The target was chorismate mutase from Aliikangiella.

Target sequence: MKEPEANNTHSDLDELRKAIDRIDEKLINLLTQRSNCVEKIAEIKCHSKVSIYDSERENKILQAVTENNPTKYQSVDMANIFHAILRAGLNQQLLYRSEHIDD

Starting minibinder sequence: SKYERILKRMKNLKEKVKNKDIKEDIQEVIDEFKKVKDIKDKKKLKKAISKVEKLADAAFEKMRKAPEVDDKLKEEMQYIYVKVSALK

A model of the two together, with the target as the first chain:
């Protein structure tokens, strides 16, 4: 049973921060899995002469995360989060091109 | 040199982009990138490259939001960003 006291606020905050830390570890793992897929996509695109930047695909992803947003975040914040994820994947693919294909 | 090849890409991209505001942004990238030439101190080089990266990032975001800009030009801008970052 939780006891009400002045220090309960700090203890409750600490418990929630620890829970967020564990969630963040899972988020990092998912981003790792995503980046592994993106690496394979970059290999395919570069060796098949397919364009790396695909605005139609990016817009489809952004639409999916904003239209049926199940989170407590505002949809604009969800879009900003996924823009950053998409930008990192784009940079990853272009770095692959720079290192393995061009010059 | 890598510097000269990247600079050539920047100038070619500026020529192809028709949007006046984006052309000016690319020119700012070019002007800042020219300051990178001949920097020997690694800390100064990283700082100079970081400035170029910020300008290139801002240019890409403006291009991404401009529906009249072709995807190939957007890709070229971000490729330039990646090549600049690799100089660090």
């Amino acid at each position: 049973m939780k006891e009400p006291e002045a220090n309960n606020t700090h203890s409750d905050l600490d418990e929630l921060r620890k829970a967020i830390d564990r969630i963040d570890e899972k988020l990092i793992n998912l981003l790792t899995q995503r980046s592994n897929c993106v690496e394979k996509i970059a290999e395919i695109k570069c060796h098949s002469k397919v364009s790396i930047y695909d605005s139609e695909r990016e817009n489809k992803i952004l639409q999916a995360v904003t239209e049926n947003n199940p989170t407590k975040y505002q949809s604009v914040d969800m879009a900003n989060i996924f823009h950053a994820i998409l930008r990192a994947g784009l940079n990853q693919q272009l770095l692959y091109r720079s290192e393995h294909i061009d010059d | 040199s890598k510097y000269e090849r990247i600079l050539k890409r920047m100038k070619n991209l500026k020529e192809k982009v028709k949007n006046k505001d984006i052309k000016e942004d690319i020119q700012e990238v070019i002007d800042e990138f020219k300051k990178v030439k001949d920097i020997k101190d690694k800390k100064k080089l990283k700082k100079a490259i970081s400035k170029v990266e910020k300008l290139a990032d801002a240019a890409f975001e403006k291009m991404r939001k401009a529906p009249e800009v072709d995807d190939k030009l957007k890709e070229e801008m971000q490729y330039i960003y990646v090549k600049v970052s690799a100089l660090k």

All structures and effects on binding described here are a prediction model's presumably reasonable guesses, not measurements.

## Step 1: Glu75Gln

The binder substitution Glu75Gln was inferior by the score to the starting design and was dropped. Glutamine kept the glutamate's hydrogen bonds to target Ser51 and the backbone of Ile52 and Tyr53, along with its packing, but lost the salt bridge to target Arg97. Binder Tyr79 also lost contact with that arginine and its hydrogen bond to target Asp102. Since the two side chains are nearly the same shape, the negative charge probably mattered.

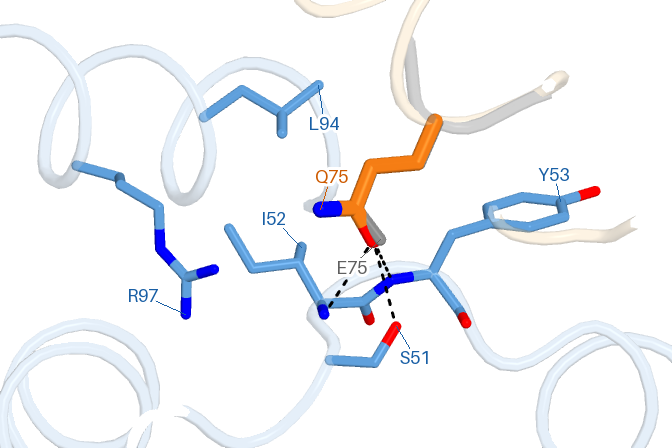
Glu75Gln beside target Ser51, Ile52, Tyr53 and Arg97, with the old side chain gray, the new one orange and target residues blue. Throughout, dashed lines are the polar contacts of just the one model drawn; a bond that most other predictions lack is treated as absent in the text.

## Step 2: Lys74Glu, Glu75Lys and Gln78Ala

Together, Lys74Glu, Glu75Lys and Gln78Ala were far inferior to the start by the score, and the variant could not be placed reliably on the target. Originally, these fourth-helix residues had reached target Tyr53, Arg97 and Asn91, respectively, among others. A lysine at binder position 75 might repel target Arg97, but the three effects could not be separated.

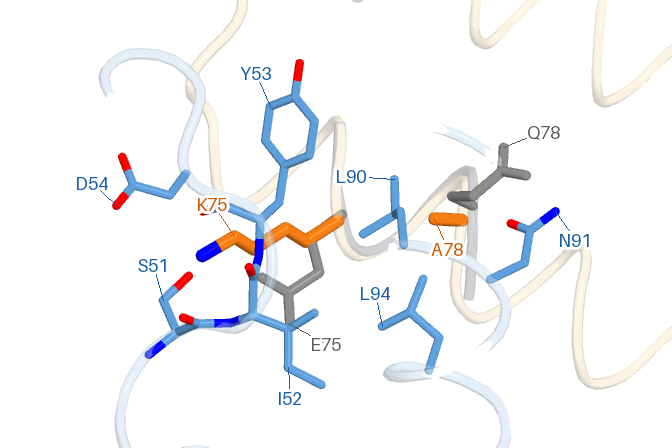
Glu75Lys and Gln78Ala, overlaid on the earlier design's pose, near target Ile52, Tyr53, Leu90, Asn91 and Leu94.

## Step 3: Arg5Leu, Phe60Ile and Arg64Ile

By the score, the variant with Arg5Leu, Phe60Ile and Arg64Ile was far inferior to the start, and its binding mode was uncertain. In the binder's third helix, Phe60 had rested against target Tyr53, Arg87 and Leu90, and Arg64 against target His83, while the first helix's Arg5 only grazed target Asp103. The shorter, branched isoleucines may have failed to reach those surfaces, though no substitution was tested alone.

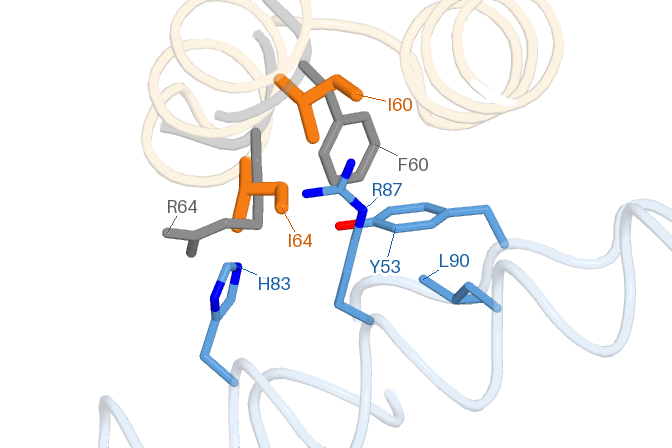
Phe60Ile and Arg64Ile with target Tyr53, His83, Arg87 and Leu90.

## Step 4: Ala86Leu

Ala86Leu proved superior by the score and gave a new best design so far. Near the end of the binder's fourth helix, alanine had made no lasting contact, whereas leucine reached target Leu95. Pairing two nonpolar side chains probably extended the hydrophobic interface, enough to outweigh the loss of packing between binder Asp71 and target Ser55.

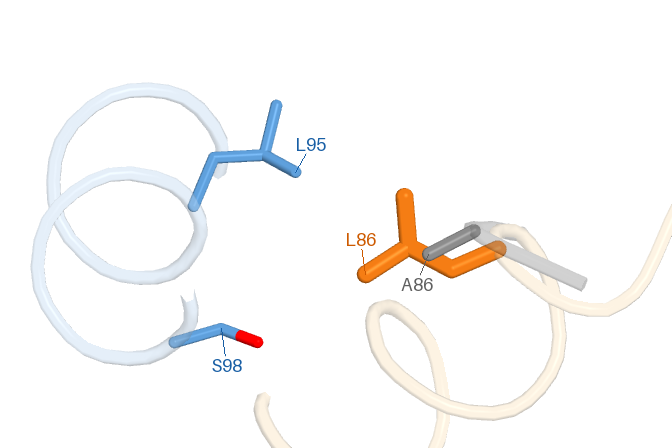
Ala86Leu next to target Leu95 and Ser98.

## Step 5: Lys83Asn

Lys83Asn was inferior by the score to the best design so far, so lysine stayed. Both side chains hydrogen-bonded to target Ser98 from the fourth helix, and binder Asp71 even regained its packing against target Ser55. The contacts did not explain the result, although lysine's positive charge may have suited the nearby target Asp102 and Asp103.

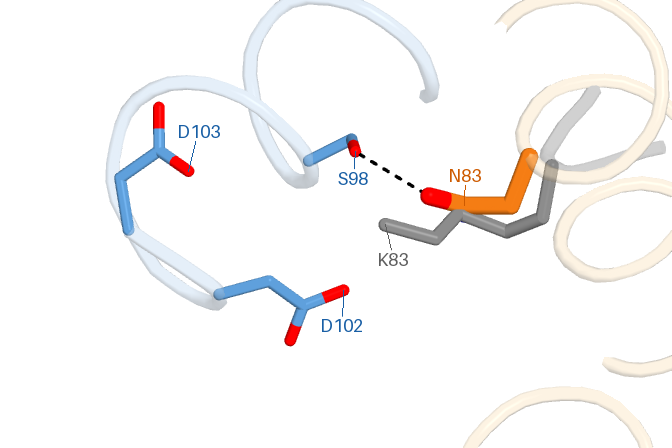
Lys83Asn with target Ser98, Asp102 and Asp103.

## Step 6: Glu4Asp

Glu4Asp left the score about level and was not adopted. Neither acid, in the binder's first helix, held a contact with the target. A salt bridge appeared between binder Arg5 and target Asp103, as did a hydrogen bond between binder Gln78 and target Arg87, but these extra polar contacts brought no evident advantage.

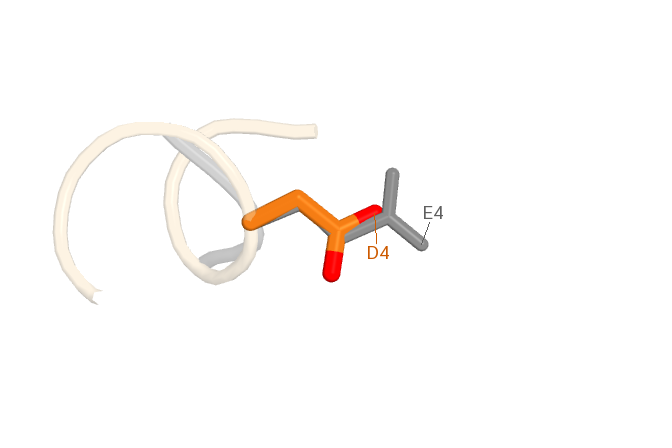
Glu4Asp, with no target residue near enough to draw.

## Step 7: Phe60Leu

With Phe60Leu alone, the design was far inferior by the score and had no dependable placement on the target. Leucine is hydrophobic too, but lacks the broad, flat ring that had lain against target Tyr53, Arg87 and Leu90. This suggested that the site needed phenylalanine's size or aromatic face, which would also fit the isoleucine variant of step 3. Phenylalanine was retained.

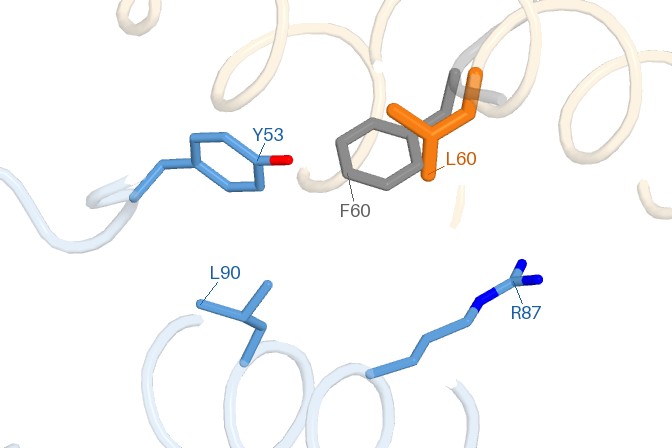
Phe60Leu among target Tyr53, Arg87 and Leu90.

## Step 8: Gln78Ala

On its own, Gln78Ala was superior by the score, and it was carried forward with Ala86Leu. Glutamine, in the middle of the fourth helix, had touched target Arg87, Leu90 and Leu94 and hydrogen-bonded to Asn91. Alanine touched only Leu90. A small side chain may have let the helix settle more comfortably, without the cost of burying an amide beside leucines. The result also pointed to the two charge reversals as the likelier trouble in step 2.

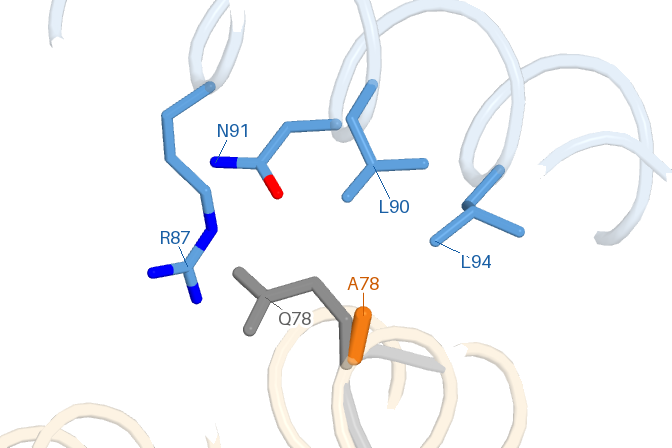
Gln78Ala facing target Arg87, Leu90, Asn91 and Leu94.

## Step 9: Ile6Thr

Ile6Thr was roughly equivalent by the score to the best design so far, which kept its isoleucine. Neither residue engaged the target steadily from the first helix, so the smaller, more polar side chain presumably had little to disturb at the interface.

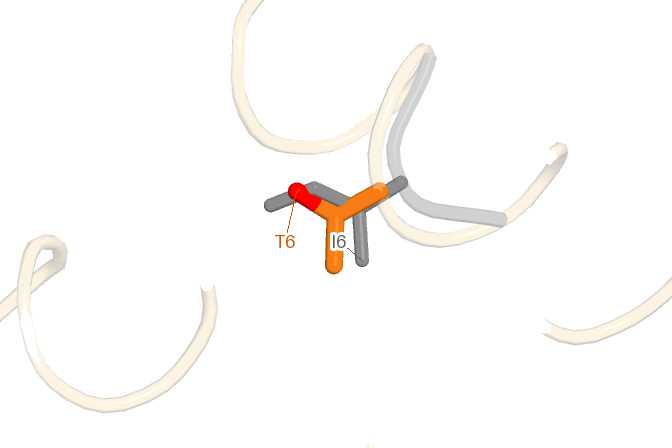
Ile6Thr, with no target residue within drawing range.

## Step 10: Ala66Leu, Ala78Gln and Tyr81His

Combining Ala66Leu, Ala78Gln and Tyr81His gave a design inferior by the score, and none was kept. The restored glutamine hydrogen-bonded to target Arg87 and Asn91 and lay against Leu90 and Leu94. Binder position 66, in a loop, remained out of contact, and histidine at 81 brushed target Arg87, where tyrosine had also brushed Asn91. Undoing step 8 plausibly contributed despite the added hydrogen bonds, though the other substitutions could have mattered too.

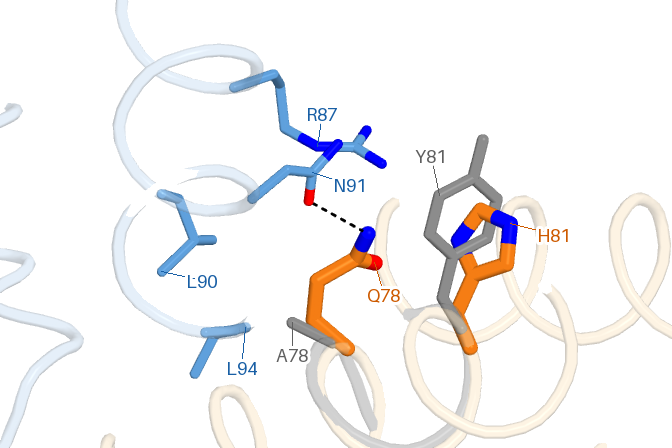
Ala78Gln and Tyr81His with target Arg87, Leu90, Asn91 and Leu94.

## Step 11: Lys72Glu

The score hardly moved with Lys72Glu, and the substitution was left out. Although position 72 belongs to the binder's fourth helix, neither side chain had a steady partner on the target, which probably explained why a charge reversal was tolerated here.

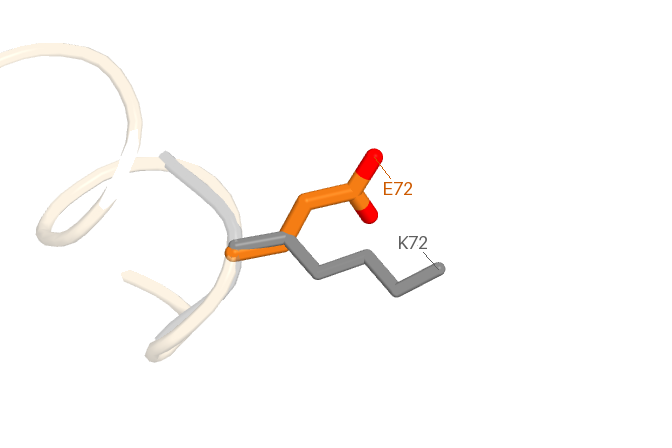
Lys72Glu, with no target residue close enough to appear.

## Step 12: Val69Ile

Val69Ile came out about even by the score and was not taken up. It added one carbon in the loop before the binder's fourth helix, where neither residue made a persistent contact with the target.

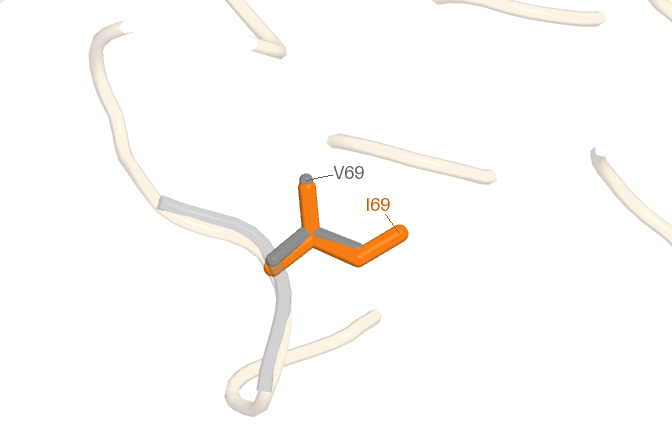
Val69Ile, too far from the target for any of its residues to be drawn.

## Step 13: Ala78Val

Judged by the score, Ala78Val was inferior, and alanine stayed. Valine added contact with target Leu94 to that with Leu90, but among several shifts elsewhere, binder Glu61 lost its salt bridge to target Arg87 and its hydrogen bond to target His83. Both glutamine and valine had now trailed alanine, suggesting that small size counted for more than hydrophobicity here. Alanine's stronger preference for helices may also have helped.

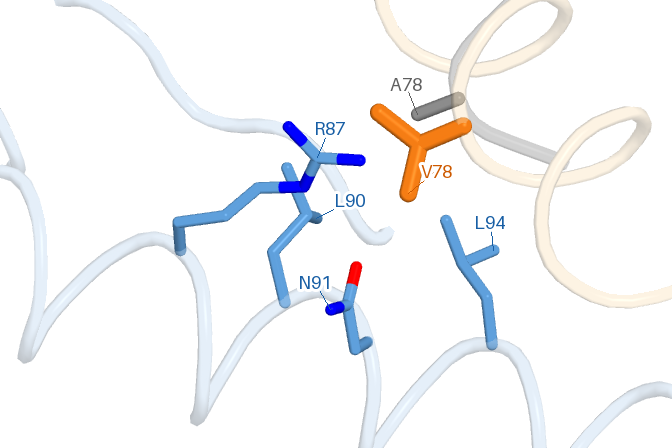
Ala78Val opposite target Arg87, Leu90, Asn91 and Leu94.

## Step 14: Lys74Arg, Tyr79Glu and Tyr81Phe

The set Lys74Arg, Tyr79Glu and Tyr81Phe was inferior by the score and was discarded. Arginine still leaned on target Tyr53, and phenylalanine kept the faint contacts with target Arg87 and Asn91. Binder Tyr79, however, had covered target Leu94, Arg97, Ser98 and Asp102, hydrogen-bonding to the last, whereas glutamate offered only a salt bridge to Arg97. Binder Lys83 also lost its bond to target Ser98. Removal of the ring at 79 was the likeliest cause, though it was not isolated.

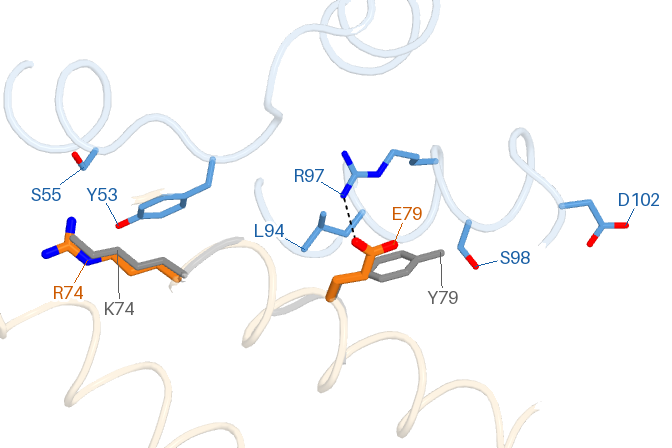
Tyr79Glu and Lys74Arg with target Tyr53, Leu94, Arg97, Ser98 and Asp102.

## Step 15: Val36Ala, Leu73His and Lys74Val

Val36Ala, Leu73His and Lys74Val were jointly superior by the score, and all three entered the best design so far. Binder positions 36, in the second helix, and 73, in the fourth, had no stable target contact before or after. Valine at 74 sat against target Tyr53, as lysine had. A compact nonpolar group may suit that ring, but the unchanged contacts did not reveal which substitution helped.

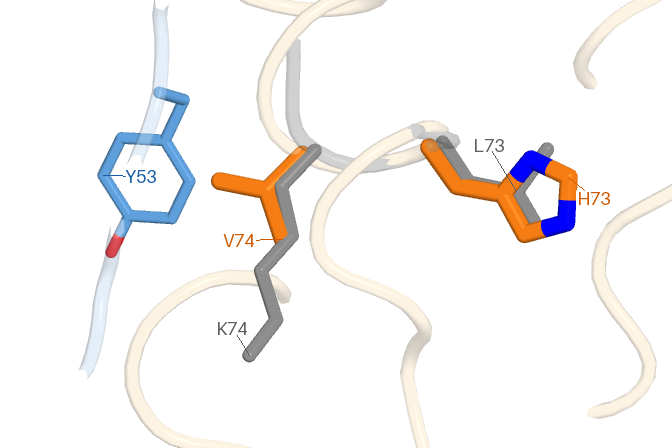
Lys74Val and Leu73His near target Tyr53.

## Step 16: Val82Ser

Val82Ser made the design far inferior by the score and was rejected. From the fourth helix, valine had nestled among target Asn91, Leu94 and Leu95, while serine reached only Leu95. Binder Tyr79 also moved its hydrogen bond from target Asp102 to Asp103. A small polar side chain probably left this largely hydrophobic patch poorly filled.

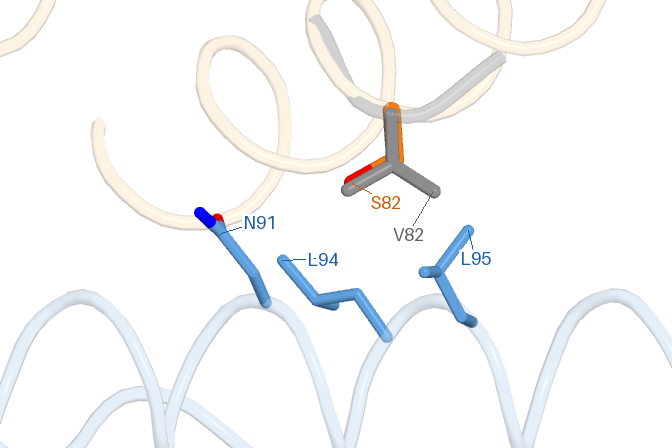
Val82Ser beside target Asn91, Leu94 and Leu95.

## Step 17: Leu86Pro

Against the best design so far, Leu86Pro was inferior by the score, so leucine remained. Proline gave up the contact with target Leu95 gained in step 4, supporting the idea that leucine's reach was useful. Having no backbone amide hydrogen, proline may also have frayed the end of the helix.

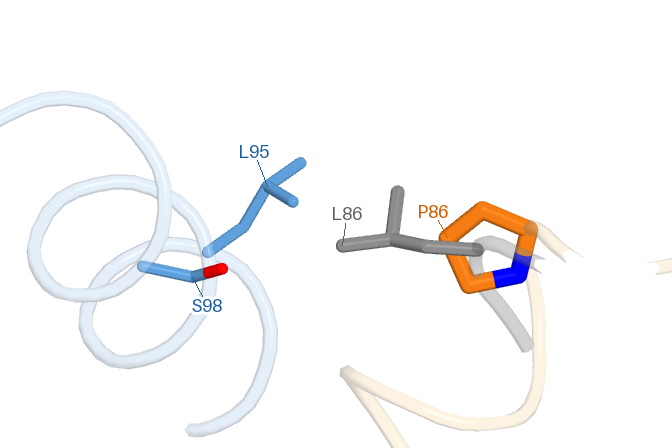
Leu86Pro with target Leu95 and Ser98.

## Step 18: Tyr79His

Tyr79His turned out far inferior by the score and was not kept. Histidine still met target Leu94 and Arg97, but lost Asp102 and hydrogen-bonded to Ser98 instead. The salt bridge from binder Glu75 to target Arg97 disappeared, as did the bond from binder Lys83 to target Ser98. Taken with step 14, this suggested that tyrosine's larger ring and hydroxyl both spanned the patch and supported neighboring polar pairs.

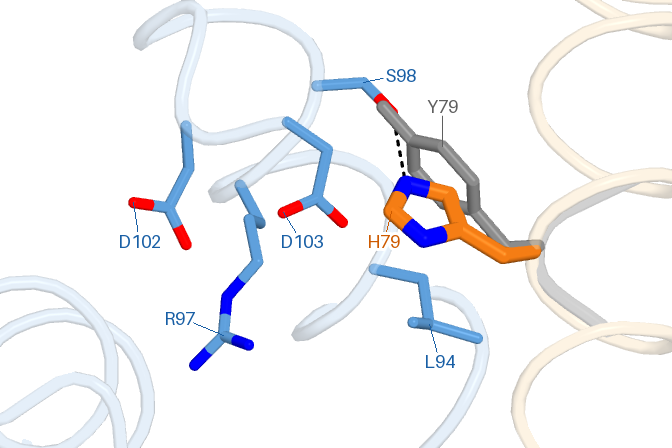
Tyr79His among target Leu94, Arg97, Ser98, Asp102 and Asp103.

## The final design

The overall best design came from step 15 and carried Val36Ala, Leu73His, Lys74Val, Gln78Ala and Ala86Leu. It was far superior to the start by the score, and its interface was predicted with confidence.

Final sequence: SKYERILKRMKNLKEKVKNKDIKEDIQEVIDEFKKAKDIKDKKKLKKAISKVEKLADAAFEKMRKAPEVDDKHVEEMAYIYVKVSLLK

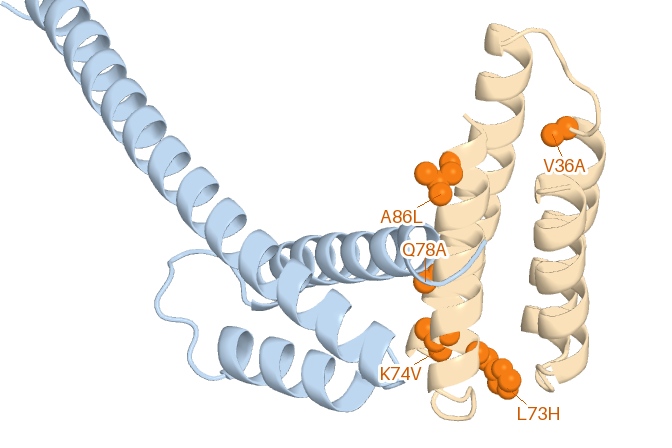
The final complex, with the target pale blue, the binder pale orange and side chains that differ from the start as orange spheres.

## What the predictions favored

The modelled interface ran mainly along the binder's fourth helix, facing target Leu90, Leu94 and Leu95. The predictions favored a small alanine at binder position 78, tyrosine at 79, a nonpolar valine at 82 and a leucine at 86 long enough to reach target Leu95. From the third helix, they favored aromatic Phe60 against target Arg87 and Leu90. Binder Val74 met target Tyr53, though it was only tested in combination.

Around this core, the predictions preferred an acidic binder Glu75, linking target Arg97 to the backbone of Ile52 and Tyr53, and binder Lys83 beside target Ser98. Binder Asp57 and Glu61 paired with target Arg87, binder Arg64 lay against target His83, and binder Asp71 hydrogen-bonded to target Ser55, but none of these four was varied alone.

The changes to avoid, by these predictions, were shrinking the aromatic residues at 60 and 79, putting a small polar residue at 82, removing the charge at 75 or 83, enlarging 78 and placing proline at 86. Single substitutions away from the interface made little difference, and extra contacts did not by themselves mean stronger predicted binding.